Side-chain changes in a minibinder against a cotton ERF020-like protein

The starting design is an 81-residue minibinder with four helices, set against the ethylene-responsive transcription factor ERF020-like from Gossypium, or possibly one domain of it.

Target: MSGFAAEERSSGETKYKGVRRRRWGKWVSEIRVPGSQERLWLGSYSTPEAAAIAHDLAFYCLRRPSSMTALNFPSMLPPYVSPNMSPKSIQRAASDAGMAVDAAHMIR

Starting design: SNYSIFDNFTPTRLIYAVQYVLLTDPPYNPKAEKKLKKRLKELKKLPDPNSKEAKKRKKKLLKALKEFLKARDEAEKKAQQ

Predicted structure:
Amino acid sequence: MSGFAAEERSSGETKYKGVRRRRWGKWVSEIRVPGSQERLWLGSYSTPEAAAIAHDLAFYCLRRPSSMTALNFPSMLPPYVSPNMSPKSIQRAASDAGMAVDAAHMIR
Amino acid sequence: SNYSIFDNFTPTRLIYAVQYVLLTDPPYNPKAEKKLKKRLKELKKLPDPNSKEAKKRKKKLLKALKEFLKARDEAEKKAQQ
């Protein structure tokens, strides 16, 4: 059991860009600020999908990708984002997205 | 199932939840899915998620989501027979 779980843990930790699993079964979302060594904490979630979507929102705001294929979930369009959001506003918007997805996933 | 967890979502949070449901759930009822997509588009067109109109359209989106999820529950129940 433990050997198999170790392999799945490692694979799960790298399944989505910007997502890592914590020891207590939560999923963490972080992102590096372009042109800086600063990292933004985007929250901790019950599912890796919620963490990934929080990361996608922040990535979209900070990097402004020309293609949606750079996202973990390219088909999810972030509403109400603007080109000049502060780091604090980005963190708040990412948290809203992640918590909404956590709720939708967990009720399944 | 009771989907009341969504009742107090803001328009923005509900949009994310619906987008995720549409991405991850099969269209067990094509008519329910079509209506859900329509209500989602209508809410997303608004520039201000805190407006009176956004709250009105959020209520319509919530109703469509509950209808979609009810159709999913019915389909899953039949699949387990």

The binder's second helix lies across a largely nonpolar surface, with Tyr16 and Tyr20 in the middle. Its first helix covers target Ala103, Ala104 and Ile107, while its third helix and the following loop meet target Tyr80. Binder Arg13 and Asp25 form salt bridges with target Asp96 and Arg108, respectively.

All structures and effects here are computed, from comparisons of predicted interfaces, and none is measured. Each round changes the best binder so far, called the template, and is judged against it.

Round 1. T12D/D25G is predicted to be harmful. In helix 2, Thr12 rests against target Tyr80, whereas aspartate finds no steady partner. Glycine at loop position 25 gives up the salt bridge to target Arg108. Either loss could be responsible, and the starting design remains the template.

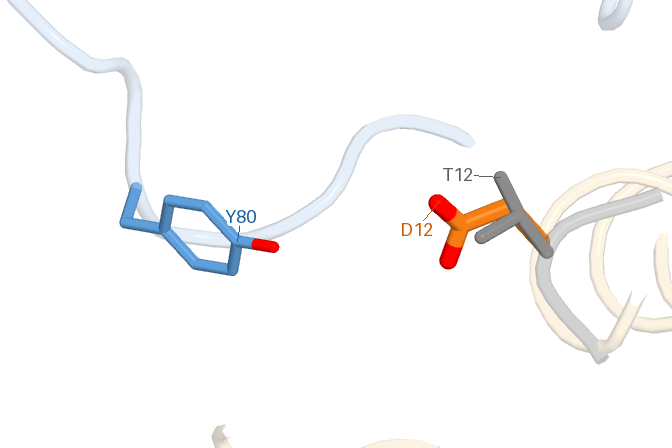
T12D beside target Tyr80, with the old side chain in gray, the new one in orange and the target in blue. Dashes in these pictures mark polar contacts in a single prediction; a bond that most other predictions lack is treated as absent in the text.

Round 2. The prediction for Y16D/K44E is that it is very harmful, and the pair is dropped. Tyr16 lies against target Leu57, Pro78, Pro79 and Ala97, while Lys44 in helix 3 only grazes target Tyr80. The variant cannot be placed reliably. A charge in Tyr16's nonpolar surroundings is the likelier cause, though the changes are not separated.

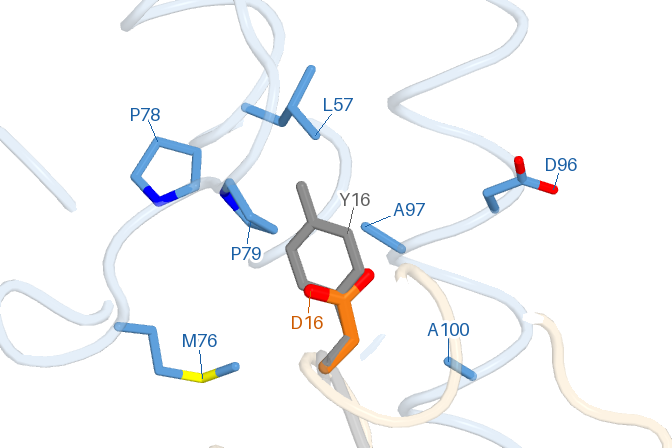
Y16D overlaid on the template's pose, near target Leu57, Pro78, Pro79 and Ala97.

Round 3. Y20D is also predicted to be very harmful and is discarded. Tyr20 touches target Glu49, Ile53, Met76, Val101 and His105, hydrogen bonding to the histidine. With aspartate, no dependable binding arrangement emerges. A short, charged side chain probably cannot replace the ring's broad nonpolar cover.

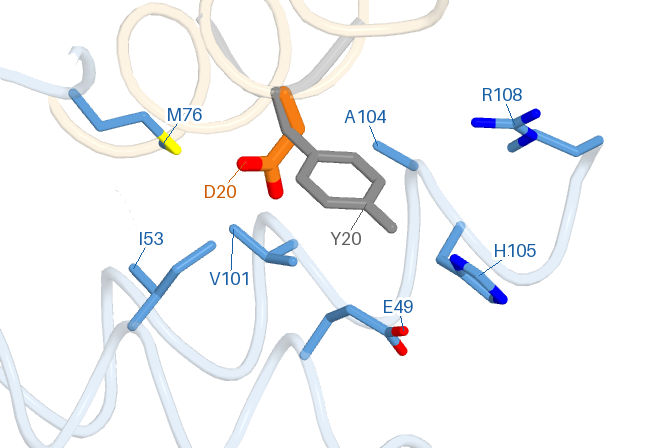
Y20D overlaid on the template's pose, among target Glu49, Ile53, Met76, Val101 and His105.

Round 4. A very harmful effect is predicted for Y16Q, so tyrosine stays. Glutamine still reaches target Ala97 but leaves Leu57, Pro78 and Pro79, and neighboring binder Ile15 also loses target Pro79. Even an uncharged polar group appears ill suited to this site.

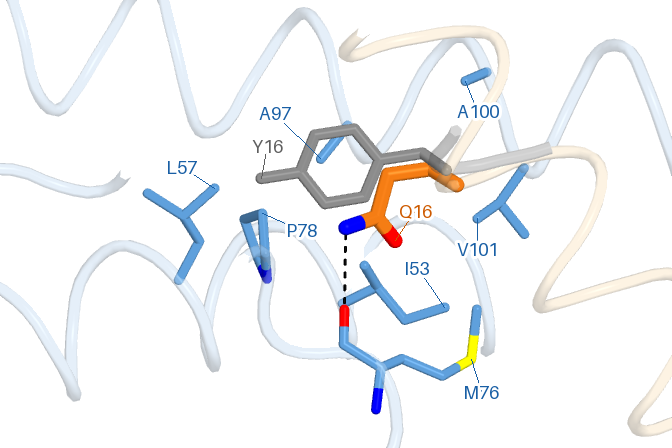
Y16Q with target Leu57, Pro78 and Ala97.

Round 5. L43E/L46D is predicted to be harmless but offers no gain, and the template stands. The backbone hydrogen bond to target Tyr80 passes from position 43 in helix 3 to position 46 in the loop. Nearby, binder Lys44 gains contact with target Pro79 while binder Pro49 leaves the tyrosine. These exchanges may roughly cancel.

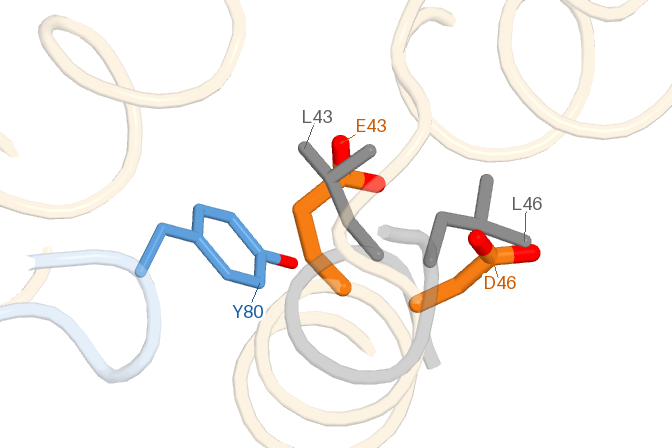
L43E/L46D around target Tyr80.

Round 6. Y3D/Y20P is predicted to be harmful and is set aside. In helix 1, aspartate only brushes target Ile107, which Tyr3 had covered. Pro20 keeps target Met76 and Val101 but loses Glu49, Ile53 and the hydrogen bond to His105. Proline can also strain a helix, although neither change can be blamed alone.

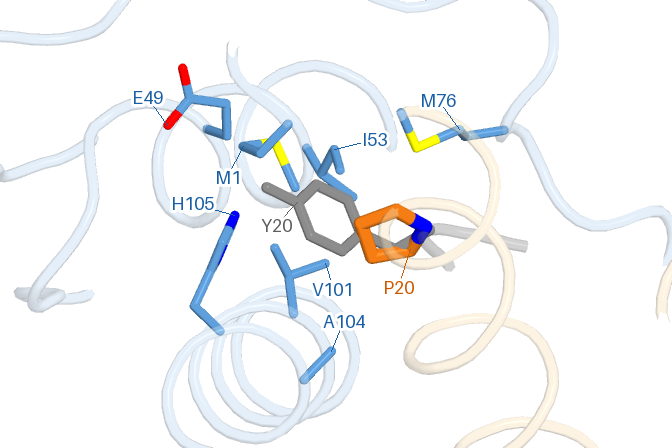
Y20P with target Met76, Val101 and His105.

Round 7. N2Q/F6Y, though chemically conservative, is predicted to be very harmful and is not kept. Asn2 scarcely reaches target Ile107, whereas Phe6 in helix 1 sits against both Ala104 and Ile107 of the target. The variant's position is uncertain. The added hydroxyl may fit this nonpolar patch poorly, but that is an inference from a paired change.

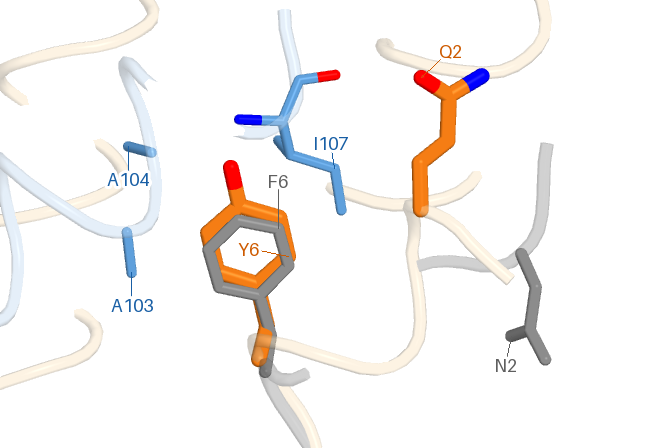
N2Q/F6Y overlaid on the template's pose, by target Ala103, Ala104 and Ile107.

Round 8. For A17N, the predicted effect is very harmful, and alanine is retained. Ala17 in helix 2 lightly touches target Ala100 and Ala104, and asparagine leaves the binder without a reliable placement. Those methyl side chains offer an amide no hydrogen bonds, which may make it costly to bury.

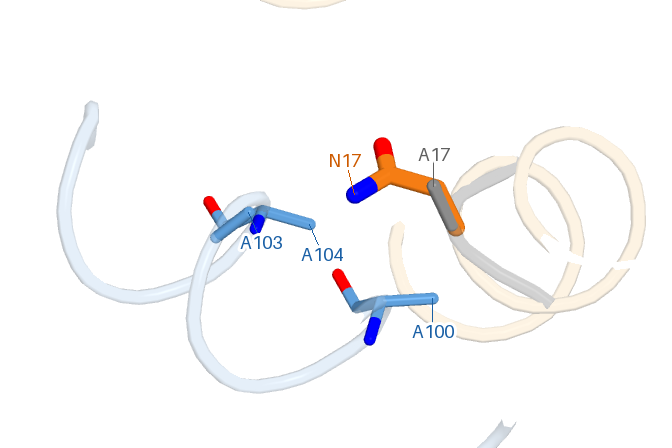
A17N overlaid on the template's pose, facing target Ala100, Ala103 and Ala104.

Round 9. T12V/L23M is predicted to be helpful and becomes the template. The partners stay the same: target Tyr80 for position 12, and target Phe73 and Met76 for position 23, farther along helix 2. Valine replaces a hydroxyl with a methyl beside an aromatic ring, and flexible methionine may settle more closely than leucine. The contacts do not reveal which matters.

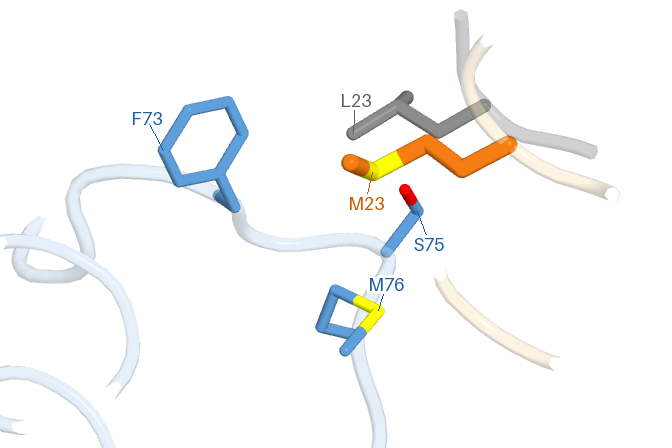
L23M with target Phe73, Ser75 and Met76.

Round 10. Y16S is predicted to be harmful, leaving the template as it is. Serine only skims target Met76, Pro78, Ala97, Ala100 and Val101, and so probably leaves the site underfilled. It does less damage than glutamine did earlier, perhaps because it brings less polar bulk.

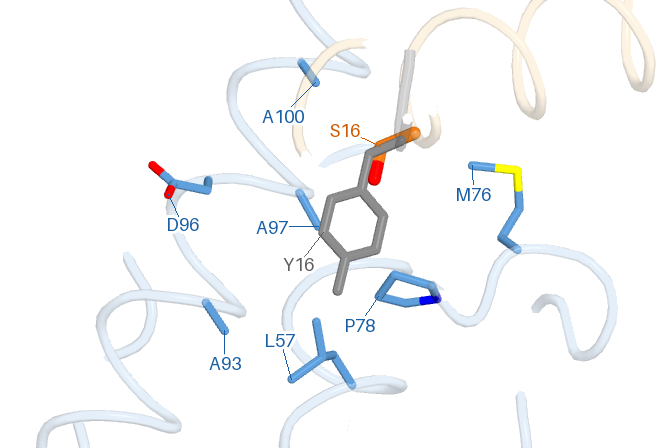
Y16S with target Met76, Pro78, Ala97 and Ala100.

Round 11. A helpful effect is predicted for Y16I/E74A, and both changes enter the template. Isoleucine keeps target Pro78 and Ala97, gives up Leu57 and Pro79, and adds Ala100. Binder position 74, in helix 4, has no steady target contact before or after. A compact hydrocarbon at position 16 is thus the likelier source of the gain, though an indirect contribution from Ala74 remains possible.

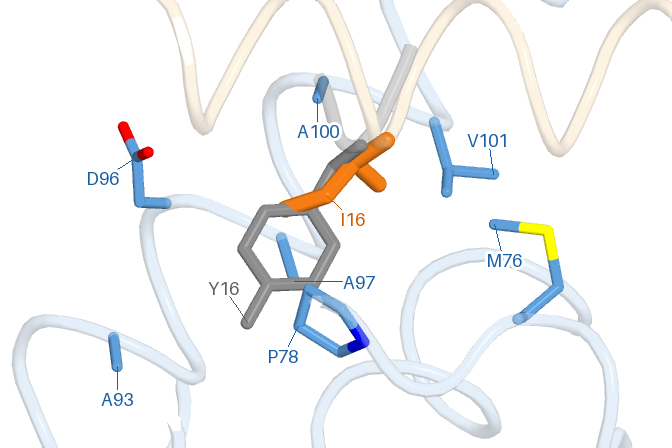
Y16I with target Pro78, Ala97 and Ala100.

Round 12. I16R/R72Y is predicted to be very harmful and is rejected. Arginine puts a charge where Ile16 meets target Pro78, Ala97 and Ala100. In helix 4, the binder gives up Arg72, which hydrogen bonds to the backbone of target Ile107 and touches target Arg108 despite their like charges. No trustworthy complex results. This fits the other polar replacements at position 16, but R72Y may contribute.

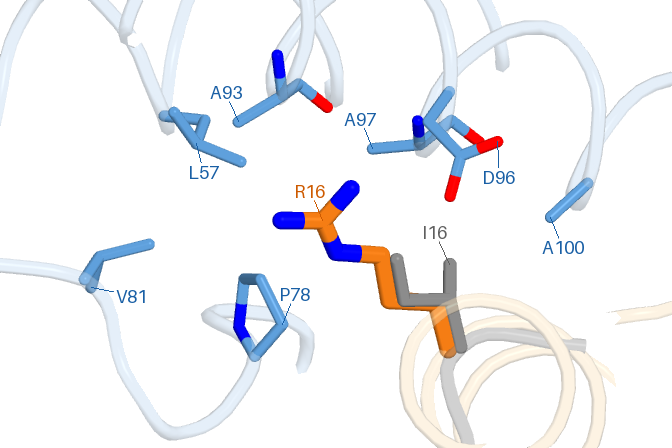
I16R overlaid on the template's pose, near target Pro78, Asp96, Ala97 and Ala100.

Round 13. The pair S1Q/A17Y is predicted to be harmless, with no advantage to carry forward. Position 1 loses its faint touch on target Ile107. Tyr17 spreads over target Ala100, Ala103 and Ala104, while binder Phe6 loses that last alanine, possibly offsetting the gain. Since a large ring is tolerated, asparagine's trouble here was probably polarity rather than size.

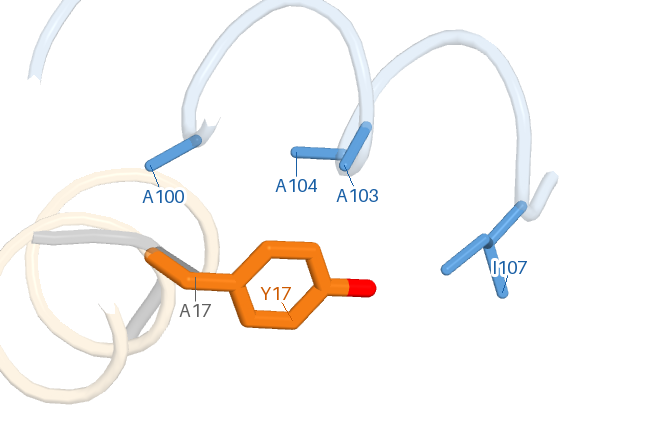
A17Y with target Ala100, Ala103, Ala104 and Ile107.

Round 14. R13Q on its own is predicted to be helpful and joins the template. Glutamine stays against target Asp96 but gives up arginine's salt bridge and its contact with target Ala100. Elsewhere, binder Tyr3 regains target Ile107. The contacts do not fully explain the benefit, although exposed salt bridges often contribute little because water competes for both charges.

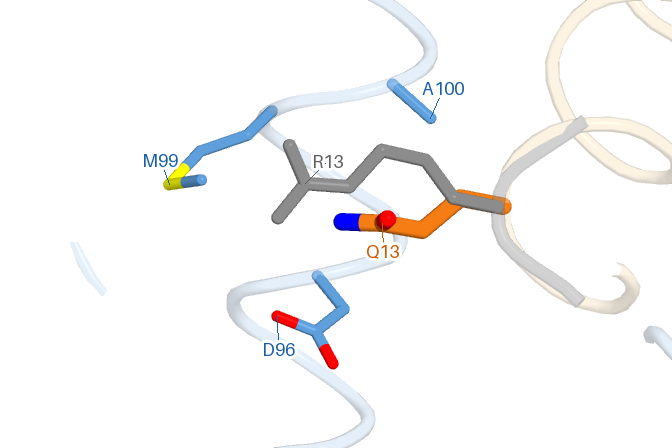
R13Q with target Asp96, Met99 and Ala100.

Round 15. L46Q is predicted to be harmless, and leucine stays. Both residues make a backbone hydrogen bond to target Tyr80. As with aspartate earlier, the side chain at this loop position seems to matter little.

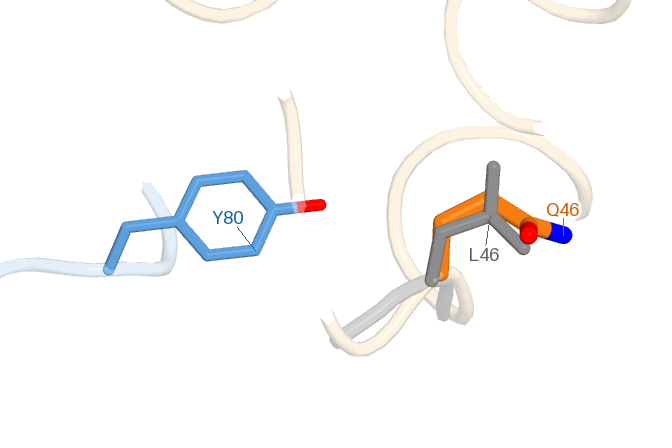
L46Q beside target Tyr80.

Round 16. The predicted effect of I5M/F6M is harmful, so neither change is adopted. In helix 1, position 5 still meets target Ala103 and Ile107, and position 6 target Ala104 and Ile107. Unchanged partners leave the result unexplained, though flexible methionines may fit less firmly than a branched chain and a rigid ring.

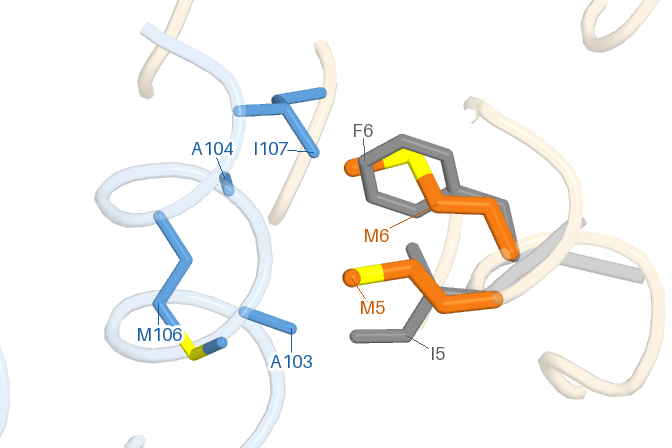
I5M/F6M with target Ala103, Ala104, Met106 and Ile107.

The best design overall comes from round 14 and carries T12V/R13Q/Y16I/L23M/E74A. Its interface is modelled with confidence and is predicted to be far better than the starting one.

Final design: SNYSIFDNFTPVQLIIAVQYVLMTDPPYNPKAEKKLKKRLKELKKLPDPNSKEAKKRKKKLLKALKEFLKARDAAEKKAQQ

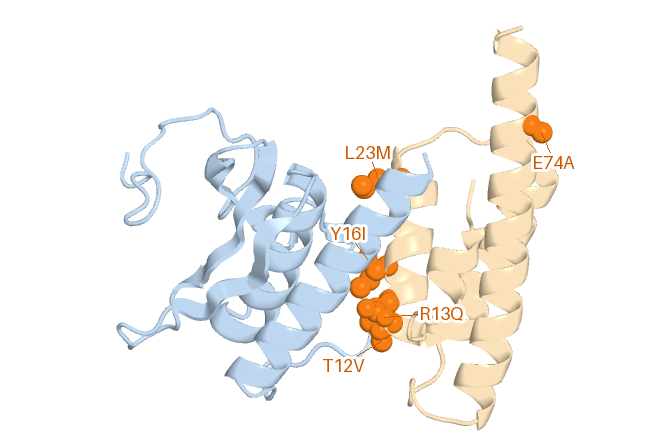
The final complex, with the target in pale blue, the binder in pale orange and side chains that differ from the start as orange spheres.

For this target, the predictions favor a largely nonpolar face on binder helix 2. Position 16 suits a hydrophobic residue, with isoleucine in the best design against target Pro78, Ala97 and Ala100. Position 20 suits tyrosine, which covers target Met76 and Val101 and hydrogen bonds to His105. Valine at 12 and methionine at 23, favored as a pair, meet target Tyr80 and the Phe73 and Met76 patch. Opposite target Asp96, glutamine is preferred to arginine at 13. In helix 1, the predictions support keeping Tyr3, Ile5 and Phe6 around target Ile107, and binder Asp25 may be worth keeping for its salt bridge to target Arg108, though none of these is tested alone.

Binder positions 43 and 46 appear tolerant of polar side chains. The predictions argue against polar or charged residues at 16, asparagine at 17, aspartate at 20 and, less certainly, proline at 20 or replacement of Phe6.